Mutating an antibody Fv against a Prevotellaceae DUF3127 domain-containing protein

Target, a DUF3127 domain-containing protein from Prevotellaceae: MEFTGKIKVVLPEVSGTSSHGEWKSQQYVVETEEQYPKRLLFEVFGAEKIQQFDIHEGEKVTVSFDPTAREHEGKWFGSNRAWNIVKL

Starting Fv, with heavy and light chains each numbered sequentially: VH: QVQLKQSGAELMKPGASVKISCKATGYTFTRYWMEWVKQRPGHGLEWIGEIYPDDGTINYNEKFKGKATLTADTSSNTAYMQLSSLTSEDSAVYYCARDITGQFPELDEIGMDFWGQGTSVTVSS VL: DIQLTQSPASLSASVGETVTITCRASGNIGKKLAWYQQKQGKSPQLLVYNVNNLADGVPSRFSGSGSGTQYSLKINSLQPEDFGNYYCQHQDNGRSTFGGGTKLELK

Computed backbone of the complex, before any changes:
């Protein structure tokens, strides 16, 4: 899936340790440039990809992402994980 | 729907190398760790290592460093394990298995929820 | 490095009996323990993840429990298809280990 817009928010990095080792993630809000704007909350997973994509507030981007969800202990968790960012 | 199809049985000479494939279908290959497991009679299940296909990150059991080499090809959704310098102790069934936790690491779940059918490697004496 | 010790190494039981297989860890592993069943000639199958969560399609006669260093798999009212090998597994910090296994045999 693709979403094109302007980066509105860069949220703080989140990190932890899992059964596979240390992990890092960062979420962003992107907003369309139209009369009635739409917003997507997406994430970039991994320290290397966060650094590589180097996303800043105000940048115009196209986000390529995979929506996913998982049930855990009776609750649902969802993610829009970016696999590519194109700066415009 | 999730399937892991492994390559066929191998009869090998001592000192040779073998490469086992594990083709994944029915899920997003890059979002899950792929585990590799050895099973010899009398030793049960033995963990070899794991690879995260998205970025190629690998964790090895120290016992298998230098013996096993893990790779992944995201264009074909196939994980590989190469075994080098084969000896009779390498005669076993080898499994690939999908890890349950790669998708949401913050949930910290553990388990191998889907397994390949196994690949038998026999090293002749 | 965490080591897992399963007991008993083998167990004979009859259909309809209830059995308990144990897994002892060399240190505190919290909820990071899974159980697998392997029938003769087949691949392992996940039974339980994170101590007490049944994997999809696993009958409710299976249950997991434990904390700290002591963990158990209980099988109520054994069925003919339950005979085979059982393994516990722990994973943390990019390392995984299996218990030595428990062979469950008819009678």
């Amino acid at each position: 899936m693709e979403f094109t817009g302007k980066i509105k928010v860069v949220l703080p990095e989140v990190s932890g340790t899992s059964s596979h080792g240390e992990w890092k993630s960062q979420q962003y809000v992107v907003e369309t440039e139209e009369q009635y704007p739409k917003r997507l909350l997406f994430e970039v997973f991994g320290a290397e990809k966060i650094q590589q994509f180097d996303i800043h507030e105000g940048e115009k981007v196209t986000v390529s992402f995979d929506p996913t969800a998982r049930e855990h202990e009776g609750k649902w968790f969802g993610s829009n994980r970016a696999w590519n960012i194109v700066k415009l | 729907q999730v399937q892991l199809k492994q390559s066929g049985a191998e009869l090998m000479k001592p000192g040779a190398s073998v490469k086992i494939s594990c083709k994944a279908t029915g899920y997003t290959f890059t979002r899950y760790w792929m585990e590799w497991v050895k099973q010899r009679p009398g030793h049960g299940l033995e963990w070899i290592g794991e690879i995260y296909p998205d970025d190629g990150t690998i964790n090895y059991n120290e016992k298998f460093k230098g013996k096993a080499t893990l790779t992944a090809d995201t264009s074909s959704n196939t994980a590989y394990m190469q075994l080098s310098s084969l000896t009779s102790e390498d005669s076993a069934v080898y499994y690939c298995a999908r890890d349950i936790t790669g998708q949401f690491p913050e949930l910290d779940e553990i388990g191998m929820d889907f397994w390949g059918q196994g690949t038998s490697v026999t090293v002749s004496s | 490095d965490i080591q897992l010790t399963q007991s008993p190494a083998s167990l004979s039981a009859s259909v309809g009996e209830t059995v308990t297989i144990t897994c002892r860890a060399s240190g505190n592993i919290g909820k990071k323990l899974a159980w697998y069943q392997q029938k003769q000639g087949k691949s392992p199958q996940l039974l339980v993840y994170n101590v007490n969560n049944l994997a999809d399609g696993v009958p409710s006669r299976f249950s997991g429990s434990g904390s700290g260093t002591q963990y158990s798999l209980k099988i109520n009212s054994l069925q003919p298809e339950d005979f085979g090998n059982y393994y516990c597994q722990h994973q943390d910090n990019g390392r995984s280990t299996f218990g030595g296994g428990t062979k469950l045999e008819l009678k």

All structures and binding outcomes here came from computation, and none was measured.

1. Heavy Phe104→Val, in CDR-H3, was predicted to weaken binding, so the starting Fv remained the baseline. The phenyl ring had lain across a strand surface formed by target Thr68, Ala69, Arg70, Phe77, Gly78 and Ser79. Valine reached only Arg70, and a new backbone hydrogen bond from heavy Ile100 to that residue apparently did not make up for the lost coverage.

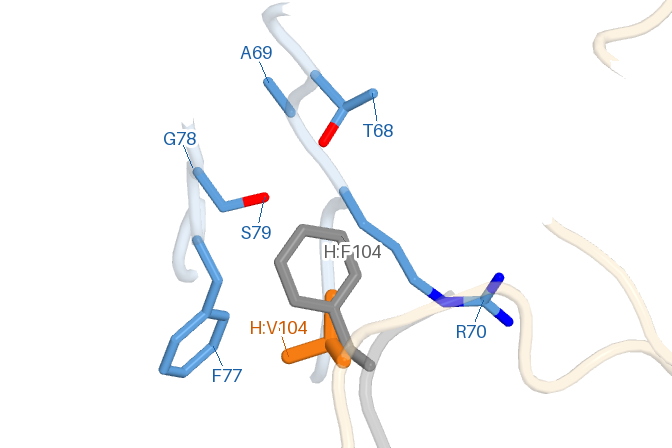
Heavy Phe104→Val beside target Thr68 to Arg70 and Phe77 to Ser79, with the old side chain gray, the new one orange and target residues blue. In every panel, a dashed line is a polar contact in that particular model; a bond that most other predictions lack is treated as absent in the text.

2. With heavy Glu50→Arg, in CDR-H2, the modelled interaction got much weaker, and the mutation was dropped. Glutamate had rested against target His20 and hydrogen-bonded to it. The arginine could not be placed reliably, so the cause is uncertain, but a long cation is probably a poor substitute for a hydrogen-bond acceptor beside that histidine.

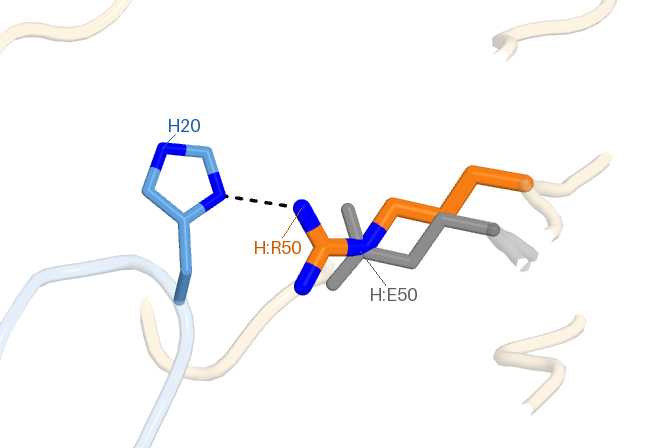
Heavy Glu50→Arg beside target His20.

3. The heavy Phe104→Thr candidate underperformed the baseline in silico and was set aside. Threonine only grazed target Arg70, leaving the rest of the ring's footprint, and heavy Gln103 and Glu106 lost their packing against target Thr68 and Trp23, respectively. Like valine, it seemed too small for this surface.

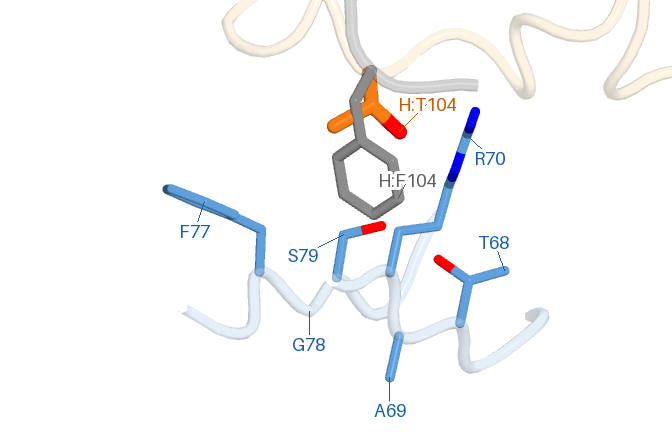
Heavy Phe104→Thr with target Thr68 to Arg70 and Phe77 to Ser79.

4. Heavy Thr101→Ser and Ile110→Asp, made together in CDR-H3, were predicted to stabilize the complex, and this candidate became the baseline. Serine kept threonine's contact with target His20 and added a hydrogen bond to it. Where isoleucine had merely brushed target Ser19, aspartate hydrogen-bonded to both Ser19 and His20. Light Lys32 and Gln91 also gained bonds to Ser19, although heavy Asp99 let go of His20. Small polar groups plausibly suited this polar loop, but neither mutation can be credited alone.

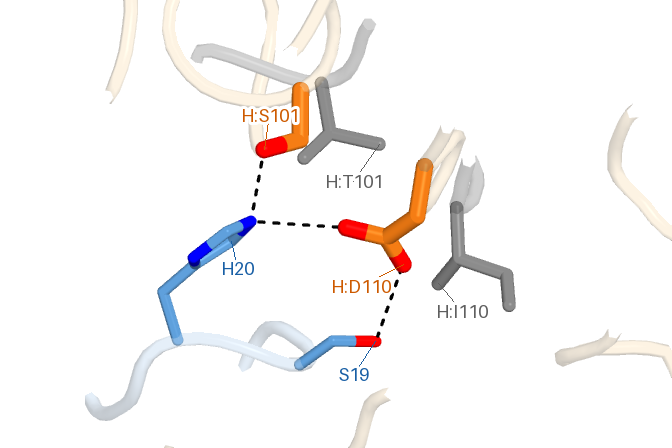
Heavy Thr101→Ser and Ile110→Asp with target Ser19 and His20.

5. Heavy Arg31→Tyr, in CDR-H1, left predicted binding about the same and was not kept. Arginine had formed a salt bridge with target Asp66 and a hydrogen bond to Ser79, but sat near the like charge of target Arg81. Tyrosine lay against Asp66 and Arg81 and bonded to the latter's backbone. Relief from repulsion may have been offset by lost polar contacts, including a salt bridge between light Lys31 and target Glu73.

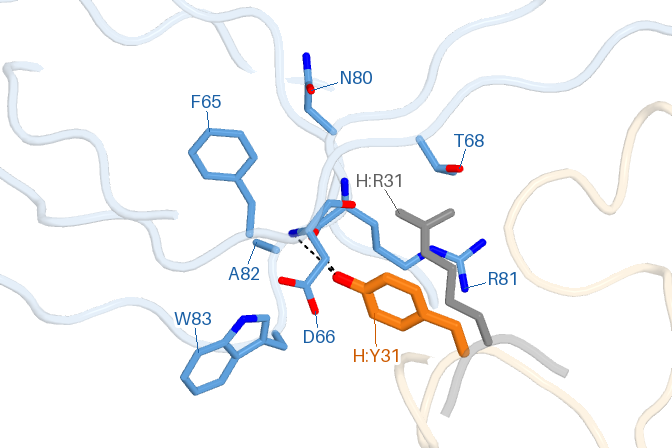
Heavy Arg31→Tyr near target Asp66, Thr68, Arg81 and Trp83.

6. Heavy Arg31→Phe outperformed the baseline in silico and was carried forward. It too gave up arginine's polar bonds and removed the charge beside target Arg81, while its ring contacted target Trp83 as well as Asp66 and Arg81. A nonpolar aromatic seemed to fit this patch better. Around target His20, heavy Asp99 regained its hydrogen bond as heavy Ser101 and Asp110 lost theirs.

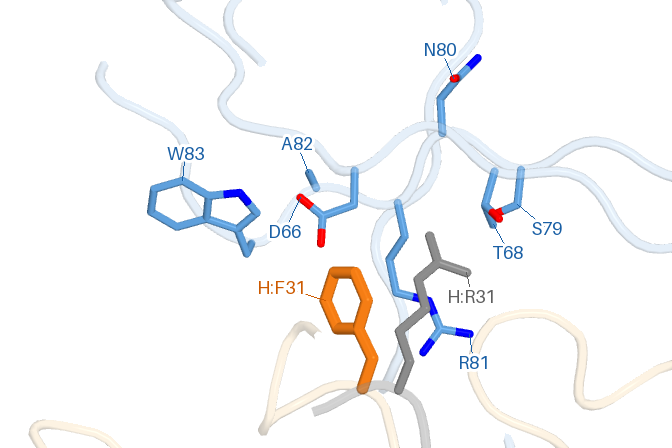
Heavy Arg31→Phe near target Asp66, Ser79, Arg81 and Trp83.

7. Heavy Glu109→Thr, in CDR-H3, made little difference to the modelled interaction, and the baseline stood. Glutamate had formed a salt bridge with target Arg70 and a hydrogen bond to His72. Threonine offered only a hydrogen bond to Arg70, but the backbones of heavy Ile100 and Ser101 also engaged that arginine, perhaps compensating.

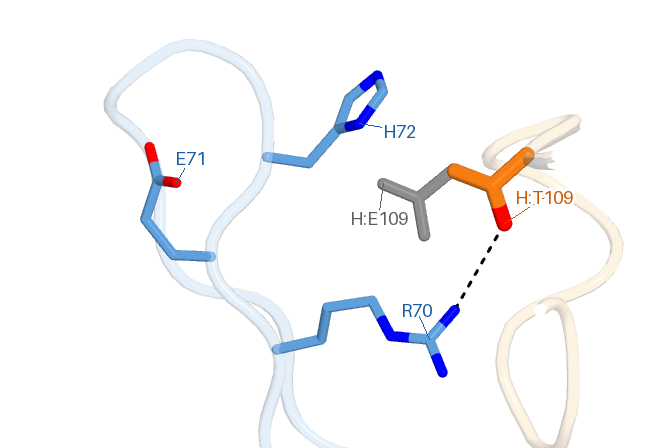
Heavy Glu109→Thr with target Arg70, Glu71 and His72.

8. In CDR-H1, heavy Trp33→His was predicted to destabilize the complex and was discarded. Both rings contacted target His20, but the hydrogen bond from heavy Tyr52 to target Arg81 disappeared while heavy Ser101 gained one to His20. The larger indole may have given the histidine and its surroundings better support.

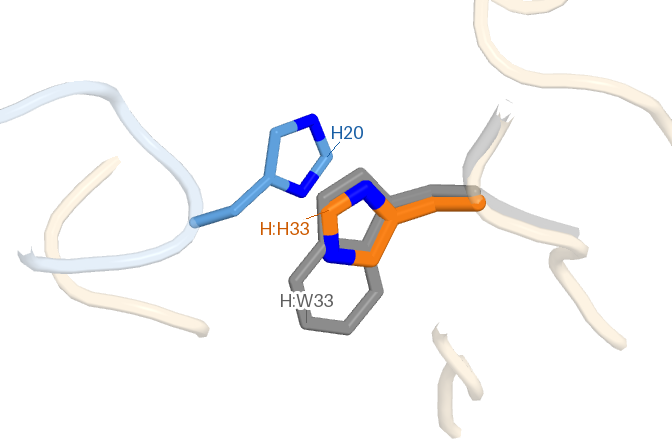
Heavy Trp33→His beside target His20.

9. Light Asn53→Lys, in CDR-L2, was predicted to strengthen binding and joined the baseline. Asparagine had made no lasting contact with the target. The longer, positive lysine reached target Glu71, forming a salt bridge and a hydrogen bond to its backbone, which likely explained the gain. The backbones of heavy Ile100 and Ser101 also bonded to target Arg70, and heavy Asp110 recovered its bond to target His20.

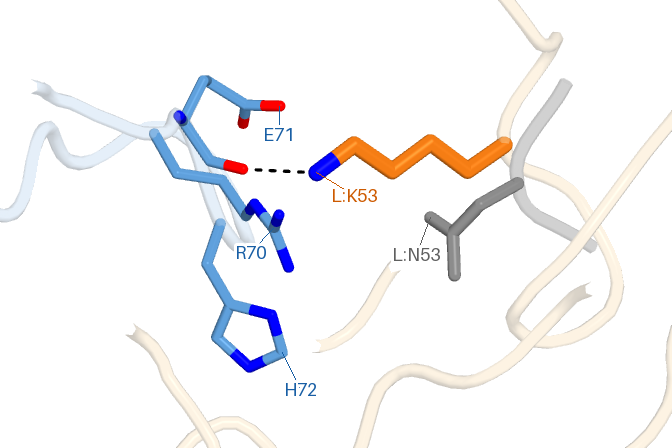
Light Asn53→Lys with target Arg70, Glu71 and His72.

10. A candidate combining heavy Gly102→Arg in CDR-H3 with light Gly94→Ser in CDR-L3 greatly underperformed in silico, and neither mutation was kept. Heavy Gly102 had hardly met target Arg81, whereas arginine bonded to it through its own backbone and reached target Glu22 and Phe45. Light Ser94 retained the backbone bond to target Ser19 and added a bond to the His20 backbone. However, heavy Tyr52, Ser101 and Gln103 lost hydrogen bonds to target Arg81, Arg70 and Asp66, respectively. Replacing a glycine may have strained a loop, though the two effects could not be separated.

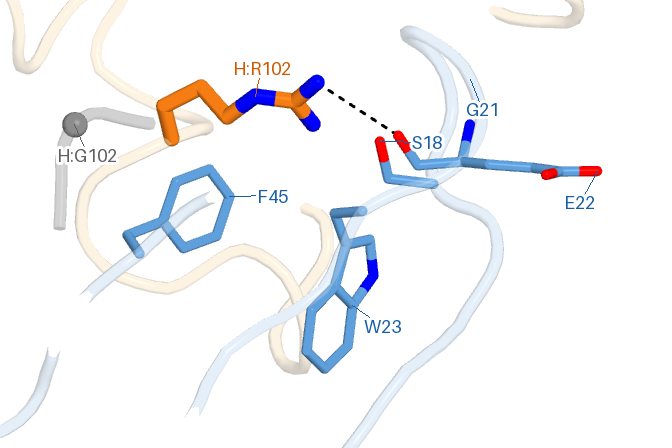
Heavy Gly102→Arg among target Ser18, Gly21, Glu22, Trp23 and Phe45.

11. The modelled interaction got far weaker with heavy Trp33→Ser, so tryptophan stayed. Serine scarcely reached target His20, against which the indole had packed, and heavy Tyr52 again lost its bond to target Arg81. Together with the milder loss for histidine, this suggested that the position rewarded a large aromatic surface.

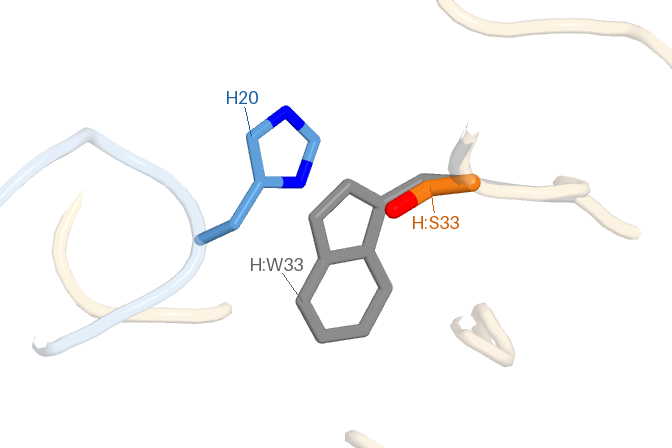
Heavy Trp33→Ser beside target His20.

12. Heavy Phe104→Ile was predicted to weaken binding and was not adopted. Isoleucine held on to target Arg70, Phe77 and Ser79 but missed Thr68, Ala69 and Gly78. Hydrophobicity alone appeared insufficient without the breadth of a flat ring.

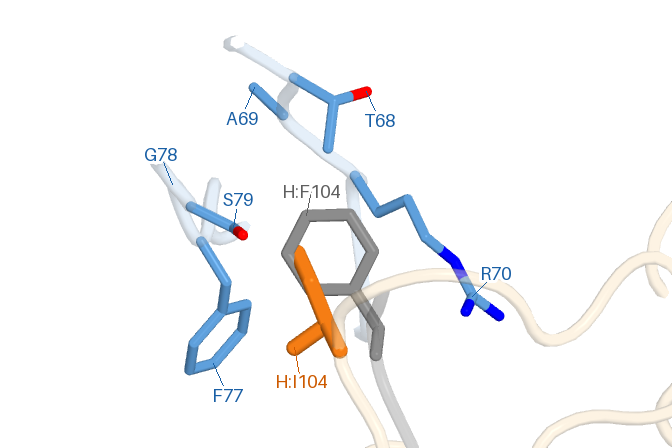
Heavy Phe104→Ile with target Thr68 to Arg70 and Phe77 to Ser79.

13. Heavy Phe31→Tyr was predicted to destabilize the complex severely, leaving the baseline unchanged. Tyrosine preserved the packing against target Asp66, Arg81 and Trp83 and even added a hydrogen bond to the Arg81 backbone, so the contacts did not explain the result. Partly burying the hydroxyl may have carried a cost, which would also fit tyrosine's earlier failure to improve on arginine.

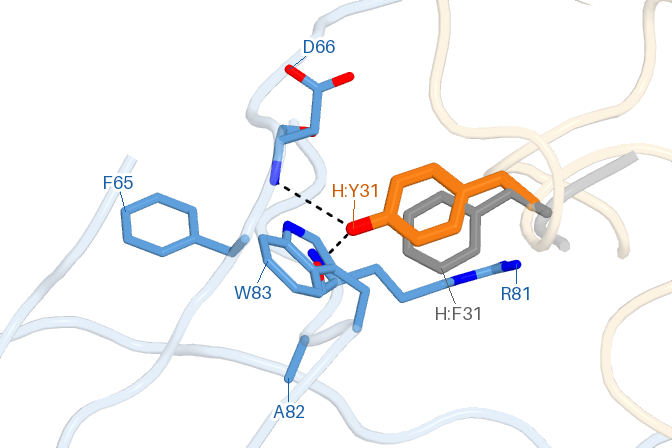
Heavy Phe31→Tyr near target Phe65, Asp66, Arg81, Ala82 and Trp83.

14. Heavy Pro105→Leu, in CDR-H3, came out roughly level with the baseline in silico, and proline was retained. Leucine kept proline's contacts with target Trp23 and Phe45 and extended to Ser18 and His20. That extra packing may have been cancelled out as heavy Tyr52 lost its bond to target Arg81 and heavy Leu107 came away from target Arg70.

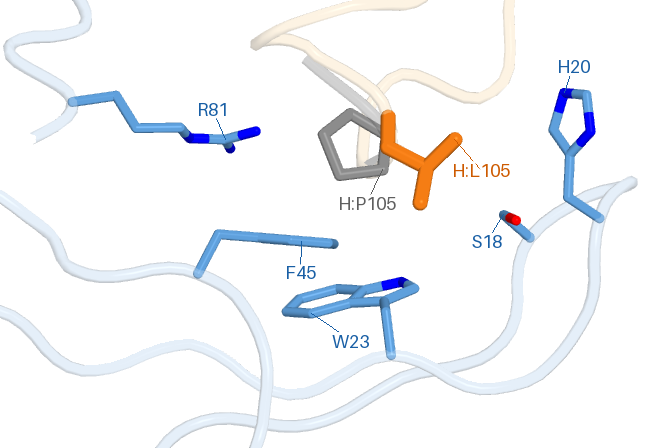
Heavy Pro105→Leu among target Ser18, His20, Trp23, Phe45 and Arg81.

15. With heavy Phe104→Pro, the modelled interaction got weaker, and the candidate was dropped. Of the surface that phenylalanine had covered, proline touched only target Phe77 and Ser79. Heavy Ile100 also lost its backbone bond to target Arg70. Reduced coverage was again the likely cause.

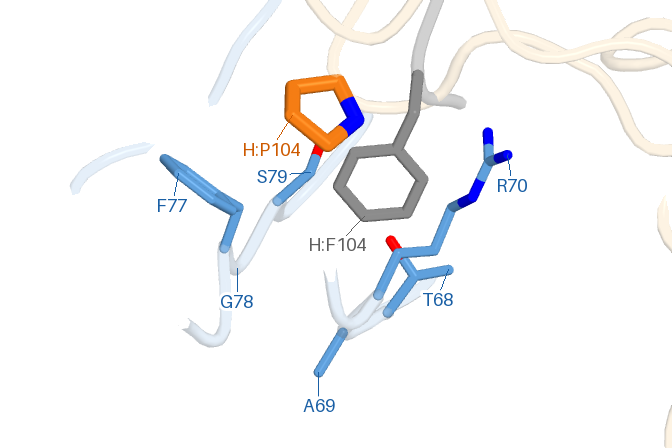
Heavy Phe104→Pro with target Thr68 to Arg70 and Phe77 to Ser79.

16. Light Gly94→Arg left predicted binding essentially unchanged and was not carried forward. The backbone-to-backbone hydrogen bond with target Ser19 survived and arginine gained contact with target Gly21, while light Asn93 lost its own backbone bond to Ser19. This looked like an even trade.

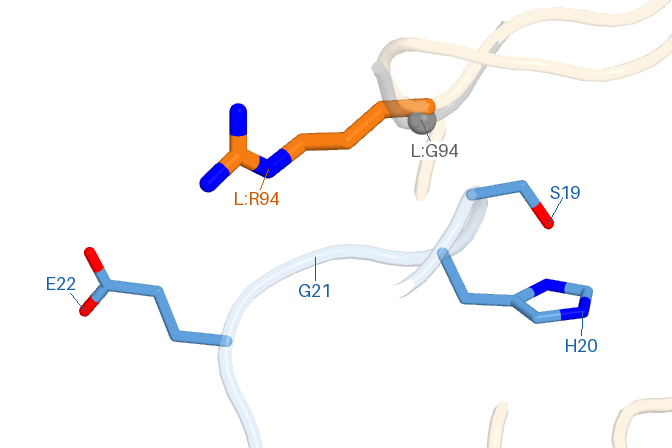
Light Gly94→Arg alongside target Ser19, His20, Gly21 and Glu22.

17. Light Asp92→Tyr, in CDR-L3, underperformed in silico, so the baseline held. Both side chains only skimmed target Ser19, and light Gln91 gained some packing against it. These contacts offered no clear reason for the loss.

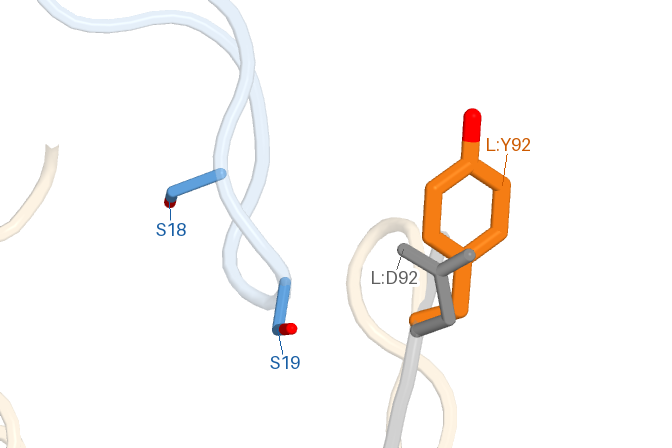
Light Asp92→Tyr near target Ser18 and Ser19.

The best design overall was candidate 9, which carried heavy Arg31→Phe, Thr101→Ser and Ile110→Asp together with light Asn53→Lys. It far outperformed the starting Fv in silico, and its interface was modelled with confidence.

Final Fv: VH: QVQLKQSGAELMKPGASVKISCKATGYTFTFYWMEWVKQRPGHGLEWIGEIYPDDGTINYNEKFKGKATLTADTSSNTAYMQLSSLTSEDSAVYYCARDISGQFPELDEDGMDFWGQGTSVTVSS VL: DIQLTQSPASLSASVGETVTITCRASGNIGKKLAWYQQKQGKSPQLLVYNVNKLADGVPSRFSGSGSGTQYSLKINSLQPEDFGNYYCQHQDNGRSTFGGGTKLELK

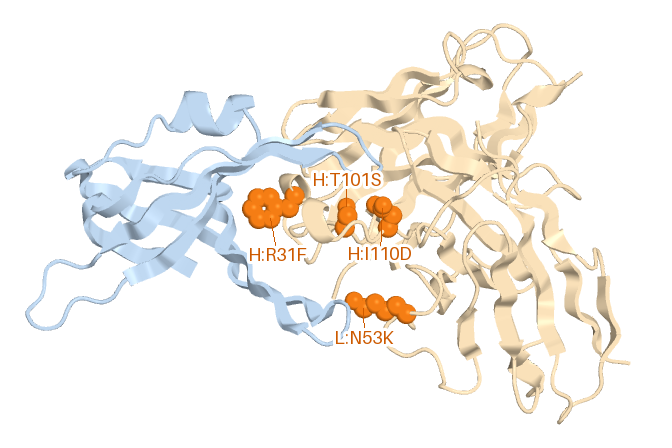
The whole final complex, with the target pale blue, the binder pale orange and side chains that differ from the start as orange spheres.

Against this target, the predictions favored aromatic side chains at three sites. Heavy Phe104 spanned the strands around target Arg70 and Phe77, heavy Trp33 lay against target His20, and heavy Phe31 covered target Asp66, Arg81 and Trp83. They also favored hydrogen-bonding partners for the target's Ser19 and His20 loop, supplied by acidic heavy Glu50, Asp99 and Asp110 (the last introduced together with Ser101) and by the CDR-L3 backbone. At light position 53, they preferred a long positive side chain able to reach target Glu71.

Heavy Leu105, heavy Thr109 and light Arg94 were tolerated without predicted benefit. The changes to avoid, according to the predictions, were smaller residues at heavy 33 or 104, arginine at heavy 50, tyrosine in place of heavy Phe31 or light Asp92, and the pairing of heavy Arg102 with light Ser94.